Side-chain requirements for a nanobody against carbon monoxide dehydrogenase subunit G

The site on bacterial carbon monoxide dehydrogenase subunit G posed a mixed chemical problem. It consisted mostly of β-strands on which small alanine, glycine and serine residues lay among charged ones, so a binder had to cover a surface with little hydrophobic bulk while accommodating its polar groups. All structures were modeled, and every effect on binding described here is a prediction drawn from them.

Target sequence: MQHASRSPMKLSGAYRFDVPRARLWQTLMDTSVVGSCIPGVSAFTPLGGDRYEIELSVRVGIVSGSYKGTLAITDAVEPESYRMTVEGSGARTEIRGSGSLALADDDEGTELSFEGDVQVTGVLARVGQRLMGTVAKSQIDRFFDCLRAKAAEG

Starting nanobody sequence: QVQLVESGGGSAQPGGSLRLSCAVSGSISIILSAGWFRQAPGKQRELVARIKRSSDKINYADSVKGRFTISRDNGWNTVYLQSNSLKPEDSAVYYCNVIGFDFSRRSKEDYWGQGTQVTVSS

Computed backbone of the complex, before any changes:
């Protein structure tokens, strides 16, 4: 695939957690917890070197289908921040994403912020770009809602 | 270049209203909070209102509670301050403030507008 000069869909969000940064970091690095919080996940498998294989199903209109891909975490500075990249495919579509995540103290809890972008090519690129952005943000919101519950459990 | 441009200031009579707007442009990775500050002659700049993105928590200075309302659009491209029941002591230069996060520098960044004058006659 040639790099097209398409504008990626930009995503961002901020989330409040009622645990200290160190606890939230531990939760973010816990493969079992993270895997359990990915909506529609069927597999979340460590590949070594902070890389993971992901298999999941999405059931949202024209983006519905099974997706498979890899996630890589890089440039981690515990307990402050890391970067991530995703490459995946499904529904005759390729997805590439990249982003950064940061934790900051907020009173006795933590404010998590992220930014990222998602580039979609193939069948969904022509008509599904806005829907894909909306679905991605919804999935990310659900992930962090799940993570919030898990981090609070301890 | 990040730019914050305030508008909607001007003169008002006591009991009147003004709606301040702050247009946010440029490349900010993520806005974490936005707010309004004001500074009257001879006084220190004080917080008027702030809204946090992570919780939608809004804080108001006691002196404006019940009279002023902060809001923003869904994209955080514009932040508003609806200023009702204005008093002469509300006269000040009002500044828009945005706190963003720069993921390259791994730090919070303060951005400030140049201010808009609000004058409430006595």
């Amino acid at each position: 695939m040639q790099h097209a000069s398409r504008s990626p869909m930009k995503l961002s969000g901020a989330y409040r957690f009622d645990v200290p940064r160190a606890r939230l970091w531990q939760t973010l690095m816990d493969t079992s917890v993270v895997g359990s919080c990915i909506p529609g996940v069927s597999a979340f498998t460590p590949l070594g070197g902070d890389r993971y294989e992901i298999e999941l199903s999405v059931r949202v209109g024209i983006v519905s289908g099974s997706y498979k891909g890899t996630l890589a975490i890089t440039d981690a500075v515990e307990p402050e921040s890391y970067r991530m990249t995703v490459e995946g495919s499904g529904a005759r579509t390729e997805i590439r994403g990249s982003g950064s995540l940061a934790l900051a103290d907020d009173d006795e809890g933590t404010e998590l912020s992220f930014e990222g972008d998602v580039q979609v090519t193939g069948v969904l690129a022509r008509v599904g770009q806005r829907l894909m952005g909306t679905v991605a943000k919804s999935q990310i919101d659900r992930f962090f809602d799940c993570l919030r519950a898990k981090a609070a459990e301890g | 270049q990040v730019q914050l441009v305030e508008s909607g200031g001007g003169s008002a009579q006591p009991g009147g209203s003004l709606r301040l707007s702050c247009a946010v442009s440029g490349s900010i990775s993520i806005i974490l909070s936005a707010g309004w500050f004001r500074q009257a002659p001879g006084k220190q700049r004080e917080l008027v209102a702030r809204i946090k993105r992570s919780s939608d928590k809004i804080n108001y200075a006691d002196s404006v509670k019940g009279r002023f309302t902060i809001s923003r659009d869904n994209g955080w491209n514009t932040v508003y301050l609806q200023s009702n029941s204005l008093k002469p002591e509300d006269s000040a230069v009002y500044y828009c403030n945005v706190i963003g996060f720069d993921f390259s520098r791994r730090s919070k960044e303060d951005y400030w507008g140049q201010g808009t004058q609000v004058t409430v006659s006595s």

Residues were numbered sequentially along each chain, without an antibody numbering scheme. All mutations were in the nanobody, and each variant was compared with the template, the best design up to that point.

The first variant combined S29R in CDR1 with S54N in CDR2. Ser29 had hydrogen-bonded to target Glu115, while Ser54 had rested against target Ala14, Tyr15 and Glu111 and hydrogen-bonded to the glutamate. The pair was strongly disfavored by the calculation. No reliable binding mode emerged, and although either larger side chain might have crowded the interface, their effects could not be separated.

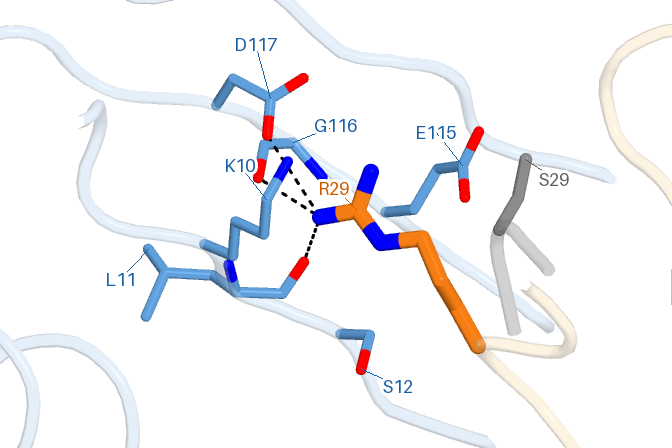
S29R near target Ser12 and Glu115, with the old side chain in gray, the new one in orange and target residues in blue. Each close-up shows one of several predicted models, with close polar atoms joined by dashes; the text follows the consensus of the predictions, so the two can differ.

Next, I30V in CDR1 was paired with F101Y in CDR3. Ile30 had covered target Ser12, Gly13 and Ser113, and Phe101 had contacted target Ala102. This variant came out far ahead in the prediction and became the template. Val30 retained only Ser113, Tyr101 reached both Ala102 and Ser113, and nanobody Arg53 gained packing on target Gly13 and a hydrogen bond to the Ser12 backbone. The shorter valine may have made room for Arg53, but neither mutation was tested alone.

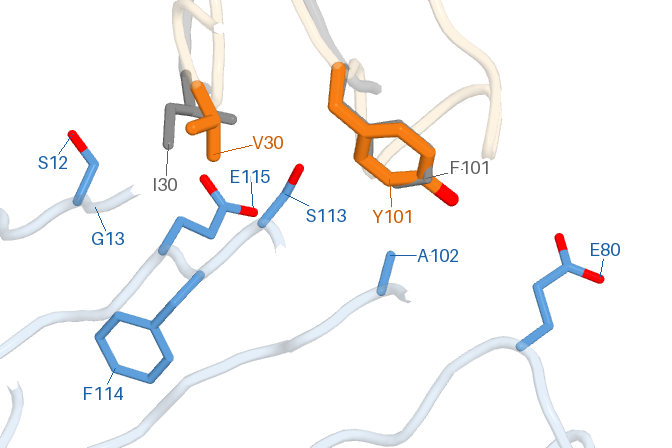
I30V and F101Y with target Ser12, Gly13, Ala102 and Ser113.

V30S replaced the valine lying against target Ser113 with a small polar residue. It was predicted to be very harmful, and the nanobody could no longer be placed with confidence. Position 30 therefore seemed to need nonpolar bulk, even opposite a serine.

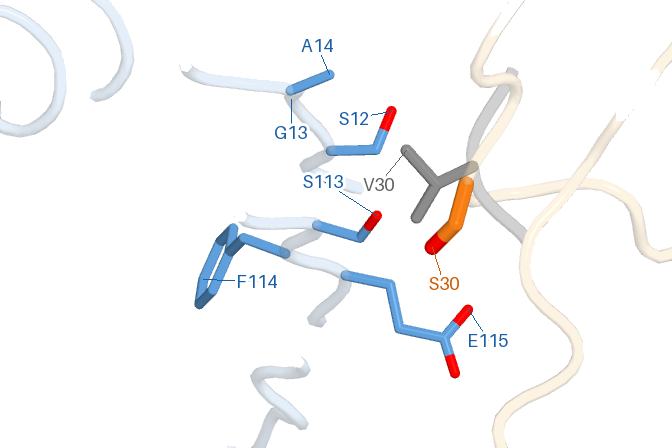
V30S near target Ser12, Gly13 and Ser113.

S55T added a methyl group to a CDR2 serine that had made no consistent contact with the target. The calculation favored it, and it was carried forward. Thr55 packed against target Arg16, probably because the branched side chain offered more surface to the arginine while remaining polar.

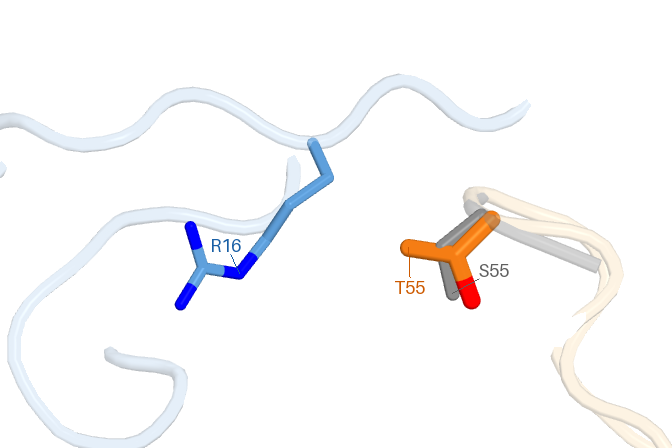
S55T beside target Arg16.

S29H, V30P and F103Y were then introduced together. Ser29 had only grazed target Ser12 and Glu115, Val30 had contacted Ser113, and CDR3 residue Phe103 had spanned target Ser100, Leu101, Ala102, Ser113, Phe114 and Glu115. The combination fell far behind in the prediction and gave no dependable complex. Proline could have distorted CDR1, although the other mutations may also have contributed.

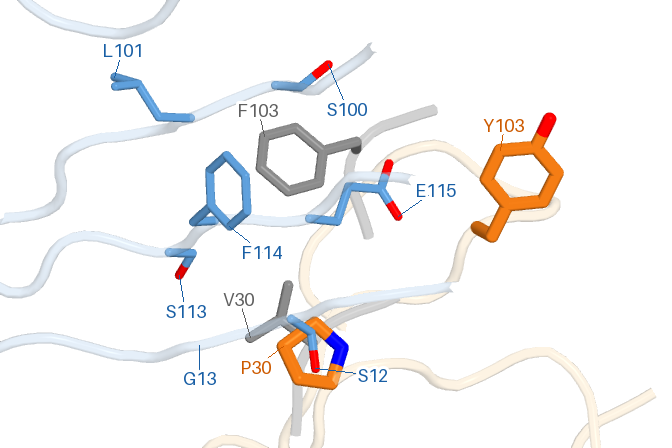
F103Y and V30P overlaid on the template pose, near target Ser12, Ser100, Ser113 and Glu115.

Another variant carried S54G, T55V and Y101D. In the template, Ser54 contacted target Ala14, Tyr15, Arg16 and Glu111, Thr55 contacted Arg16, and Tyr101 covered Ala102 and Ser113. The calculation heavily disfavored this set and left its docking unresolved. Removing two CDR2 hydroxyls and exchanging an aromatic ring for a charge offered several possible causes.

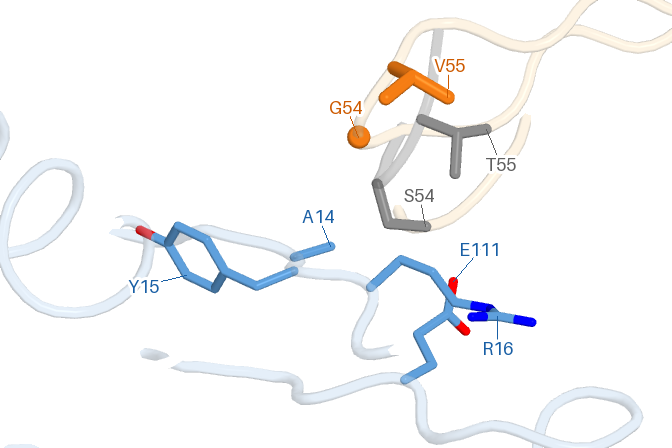
S54G and T55V overlaid on the template pose, with target Ala14, Tyr15, Arg16 and Glu111.

F103W enlarged the ring that lay across the target segments from Ser100 to Ala102 and from Ser113 to Glu115. A large harmful effect was predicted. Trp103 kept the first segment and Glu115 but lost Ser113 and Phe114, suggesting that the indole could not settle across both strands as the phenyl ring had.

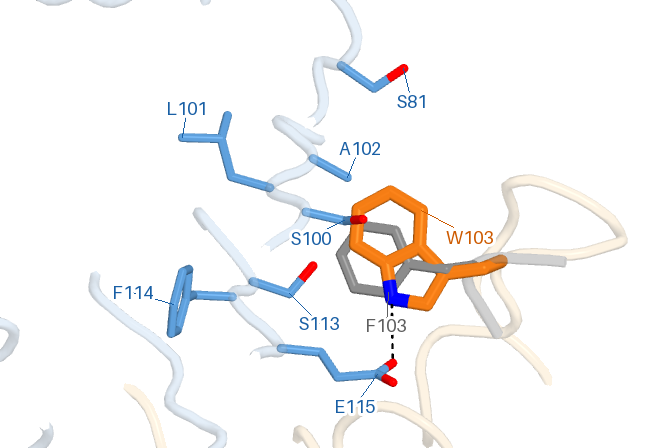
F103W with target Ser100, Leu101, Ala102, Ser113, Phe114 and Glu115.

S54H altered the serine bonded to target Glu111, and the accompanying Y101F removed the hydroxyl from the ring on Ala102 and Ser113. Together they came out far behind in the prediction. Phe101 kept the same partners, and His54 preserved the Glu111 bond but lost target Tyr15. Nanobody Arg53 lost both hydrogen bonds to target Ser12, while nanobody Ser29 gained bonds to Ser12 and Glu115. The bulkier histidine may have displaced CDR2, but Y101F could have shared responsibility.

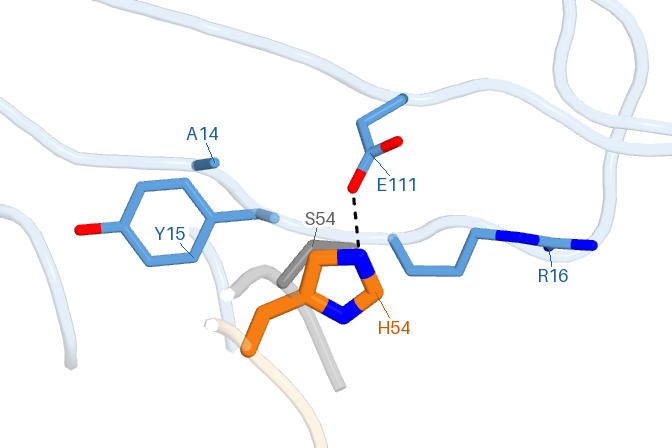
S54H with target Ala14, Tyr15, Arg16 and Glu111.

S54G alone removed the side chain that had nestled among target Ala14, Tyr15, Arg16 and Glu111. This mutation was strongly disfavored by the calculation. Gly54 made only marginal contact with Ala14, and the Glu111 hydrogen bond disappeared. Given the histidine variant, serine appeared to suit this position by combining a hydrogen-bond donor with a compact shape.

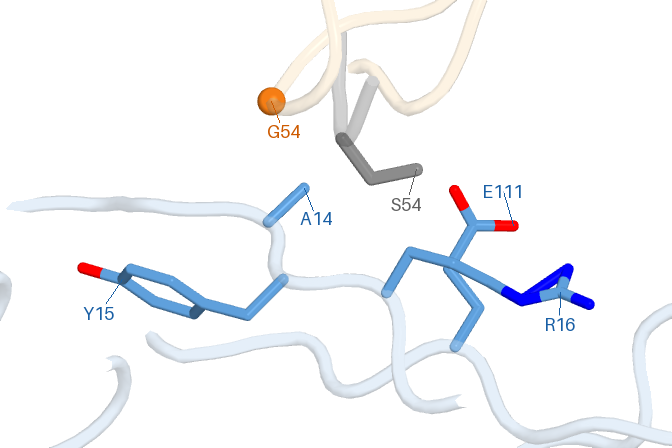
S54G near target Ala14, Tyr15, Arg16 and Glu111.

S33A in CDR1, D56G in CDR2 and K108R in CDR3 were examined together. Ser33 and Asp56 had no persistent target partners, whereas Lys108 formed a salt bridge with target Glu111. The set was predicted to be harmless but no improvement, so the template was retained. Arg108 kept the salt bridge and added a hydrogen bond to the target Asp105 backbone, while nanobody Ser54 lost its packing on Glu111. Ala33 and Gly56 remained out of contact. Small gains and losses may have canceled.

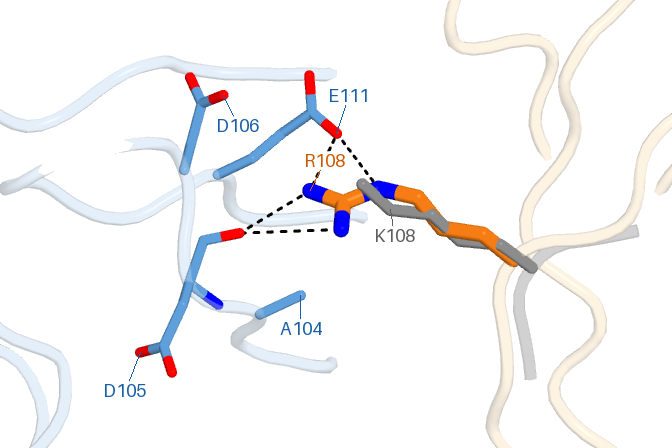
K108R with target Asp105, Asp106 and Glu111.

K52G removed a CDR2 lysine that formed a salt bridge with target Asp106 but also sat near the like-charged target Arg16. The prediction put this variant far behind. Gly52 made no lasting contact, and the losses spread: nanobody Arg53 left target Gly13, Ser54 lost its packing on Glu111, and Lys108 lost its salt bridge. The lysine apparently helped position the loops, which outweighed any repulsion from Arg16.

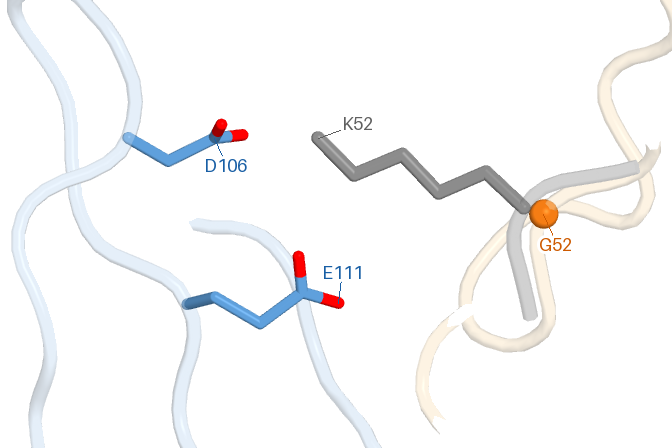
K52G near target Asp106 and Glu111.

V30H, R53K and F103Y changed one residue in each CDR. Val30 had touched target Ser113, Arg53 had bonded to the side chain and backbone of Ser12 and covered Gly13 and Ala14, and Phe103 had bridged the strands around Ala102 and Ser113. The set was predicted to be severely harmful, with no trustworthy placement on the target. Lysine might have failed to reproduce arginine's paired hydrogen bonds, but that effect was not isolated.

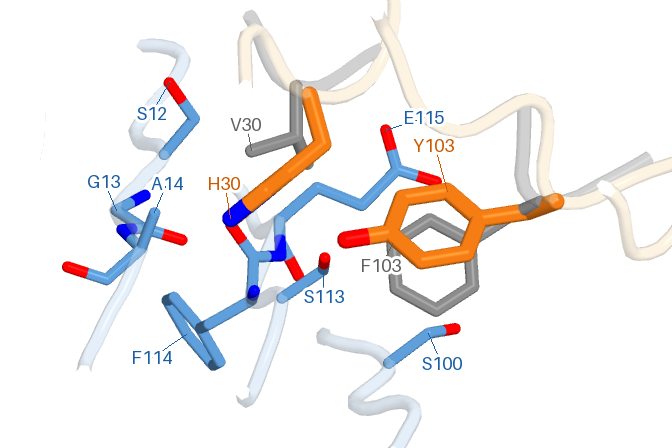
F103Y and V30H overlaid on the template pose, near target Ser12, Gly13, Ser100 and Ser113.

L32R in CDR1 was combined with S54F and F103H. Leu32 had lightly brushed target Ala14, Glu111 and Ser113, Ser54 had bonded to Glu111, and Phe103 had covered the patch around Ala102. The calculation strongly disfavored the variant and produced no convincing complex. Added charge at position 32, bulk at 54 and polarity at 103 were all plausible causes.

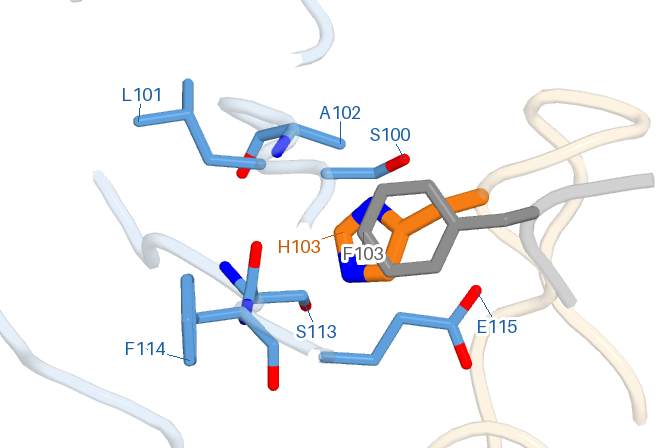
F103H overlaid on the template pose, with target Ser100, Ala102, Ser113 and Glu115.

F103Y was then tested alone, adding a hydroxyl to the ring that spanned target Ser100 to Ala102 and Ser113 to Glu115. It came out behind in the prediction. Tyr103 kept all the packing partners and formed hydrogen bonds to the Ser113 side chain and the Ser113 and Phe114 backbones. However, nanobody Val30 and Tyr101 both lost target Ser113, and Arg53 lost Gly13. Accommodating the hydroxyl seemed to cost more in neighboring packing than its bonds returned.

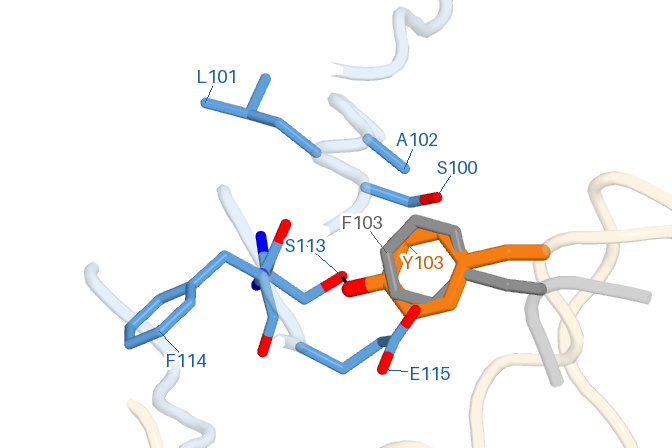
F103Y with target Ser100, Ala102, Ser113, Phe114 and Glu115.

K108R returned alongside A34L in CDR1 and D110E in CDR3. Of the original residues, only Lys108 had engaged the target steadily, through its salt bridge to Glu111. This combination was predicted to be helpful and became the template. Arg108 again bridged to Glu111 and bonded to the target Asp105 backbone, while nanobody Arg53 lost its packing on Gly13. Leu34 and Glu110 made no regular target contact. Because the same arginine contacts had earlier accompanied no net gain, they did not by themselves explain the result; an indirect effect on loop shape was possible.

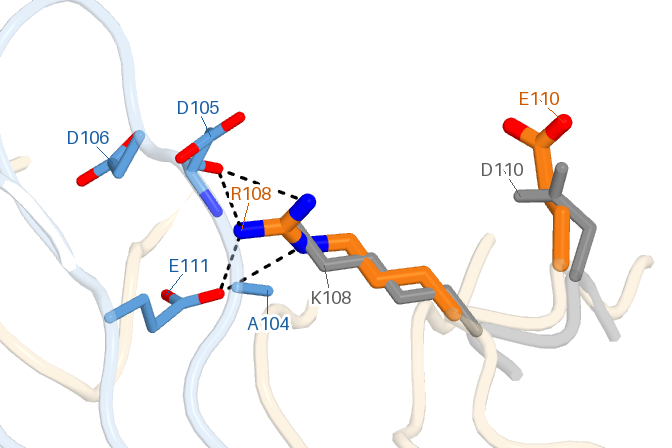
K108R and D110E near target Asp105, Asp106 and Glu111.

Y101N exchanged the ring resting on target Ala102 and Ser113 for a short amide. The calculation disfavored it. Asn101 hydrogen-bonded to Ser113 but gave up the packing, nanobody Val30 lost target Ser113 and Glu115, and Arg108 lost its bond to Asp105. The new polar contact apparently could not replace the ring's coverage.

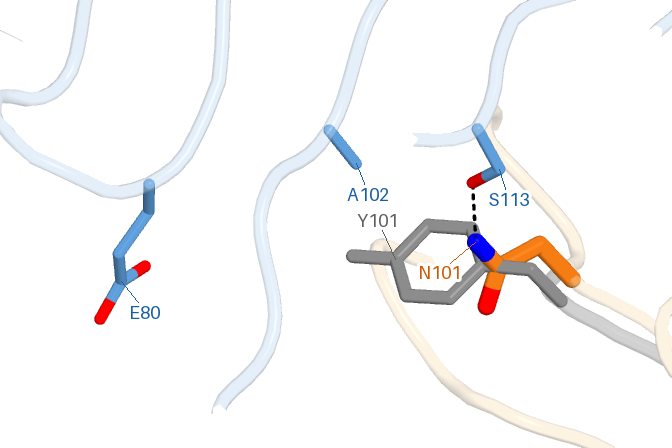
Y101N with target Glu80, Ala102 and Ser113.

L32I was paired with Y101F. Leu32 now packed against target Glu111, and Tyr101 against Ala102 and Ser113. The pair was predicted to be very harmful. Both new residues kept those partners, but nanobody Val30 lost target Glu115 and Arg108 lost its Asp105 bond, changes that did not readily explain so large a decline. Both variants carrying Y101F had fared poorly, hinting at a role for the hydroxyl, although each included another mutation.

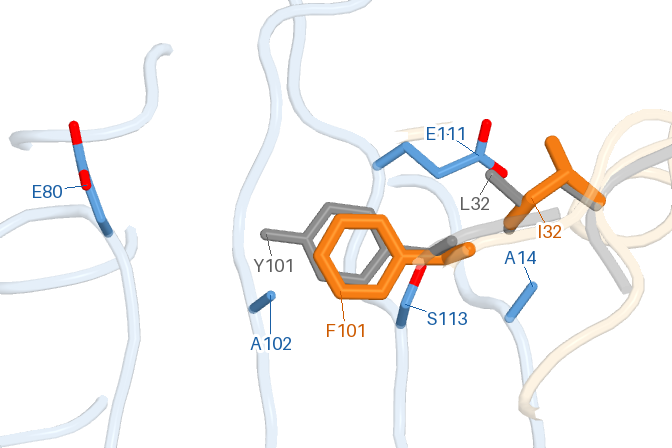
Y101F and L32I with target Ala14, Ala102, Glu111 and Ser113.

The best design overall carried I30V, A34L, S55T, F101Y, K108R and D110E. It came out far ahead of the starting nanobody in the prediction, and its interface was modeled with confidence.

Final nanobody sequence: QVQLVESGGGSAQPGGSLRLSCAVSGSISVILSLGWFRQAPGKQRELVARIKRSTDKINYADSVKGRFTISRDNGWNTVYLQSNSLKPEDSAVYYCNVIGYDFSRRSREEYWGQGTQVTVSS

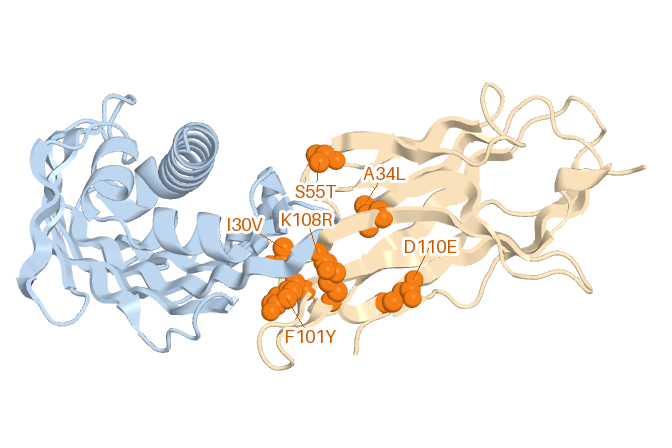
The final complex, with the target in pale blue, the nanobody in pale orange and side chains differing from the start as orange spheres.

The predictions favored closely fitting packing groups on the target's small residues: phenylalanine at nanobody position 103 across the Ala102 and Ser113 strands, tyrosine at 101 beside it, and a compact nonpolar valine at 30. In CDR2, they favored lysine at 52 for target Asp106, a small hydrogen-bonding serine at 54 for Glu111, and threonine at 55 against Arg16. The best design also placed Arg53 on target Ser12, and Leu32 and a positive residue at 108 on Glu111, although these positions were never varied alone. The calculations argued against enlarging or hydroxylating the ring at 103, replacing the packing at 30 or 101 with small polar groups, and removing the side chains at 52 or 54. Extra hydrogen bonds were not favored where they came at the expense of surrounding packing.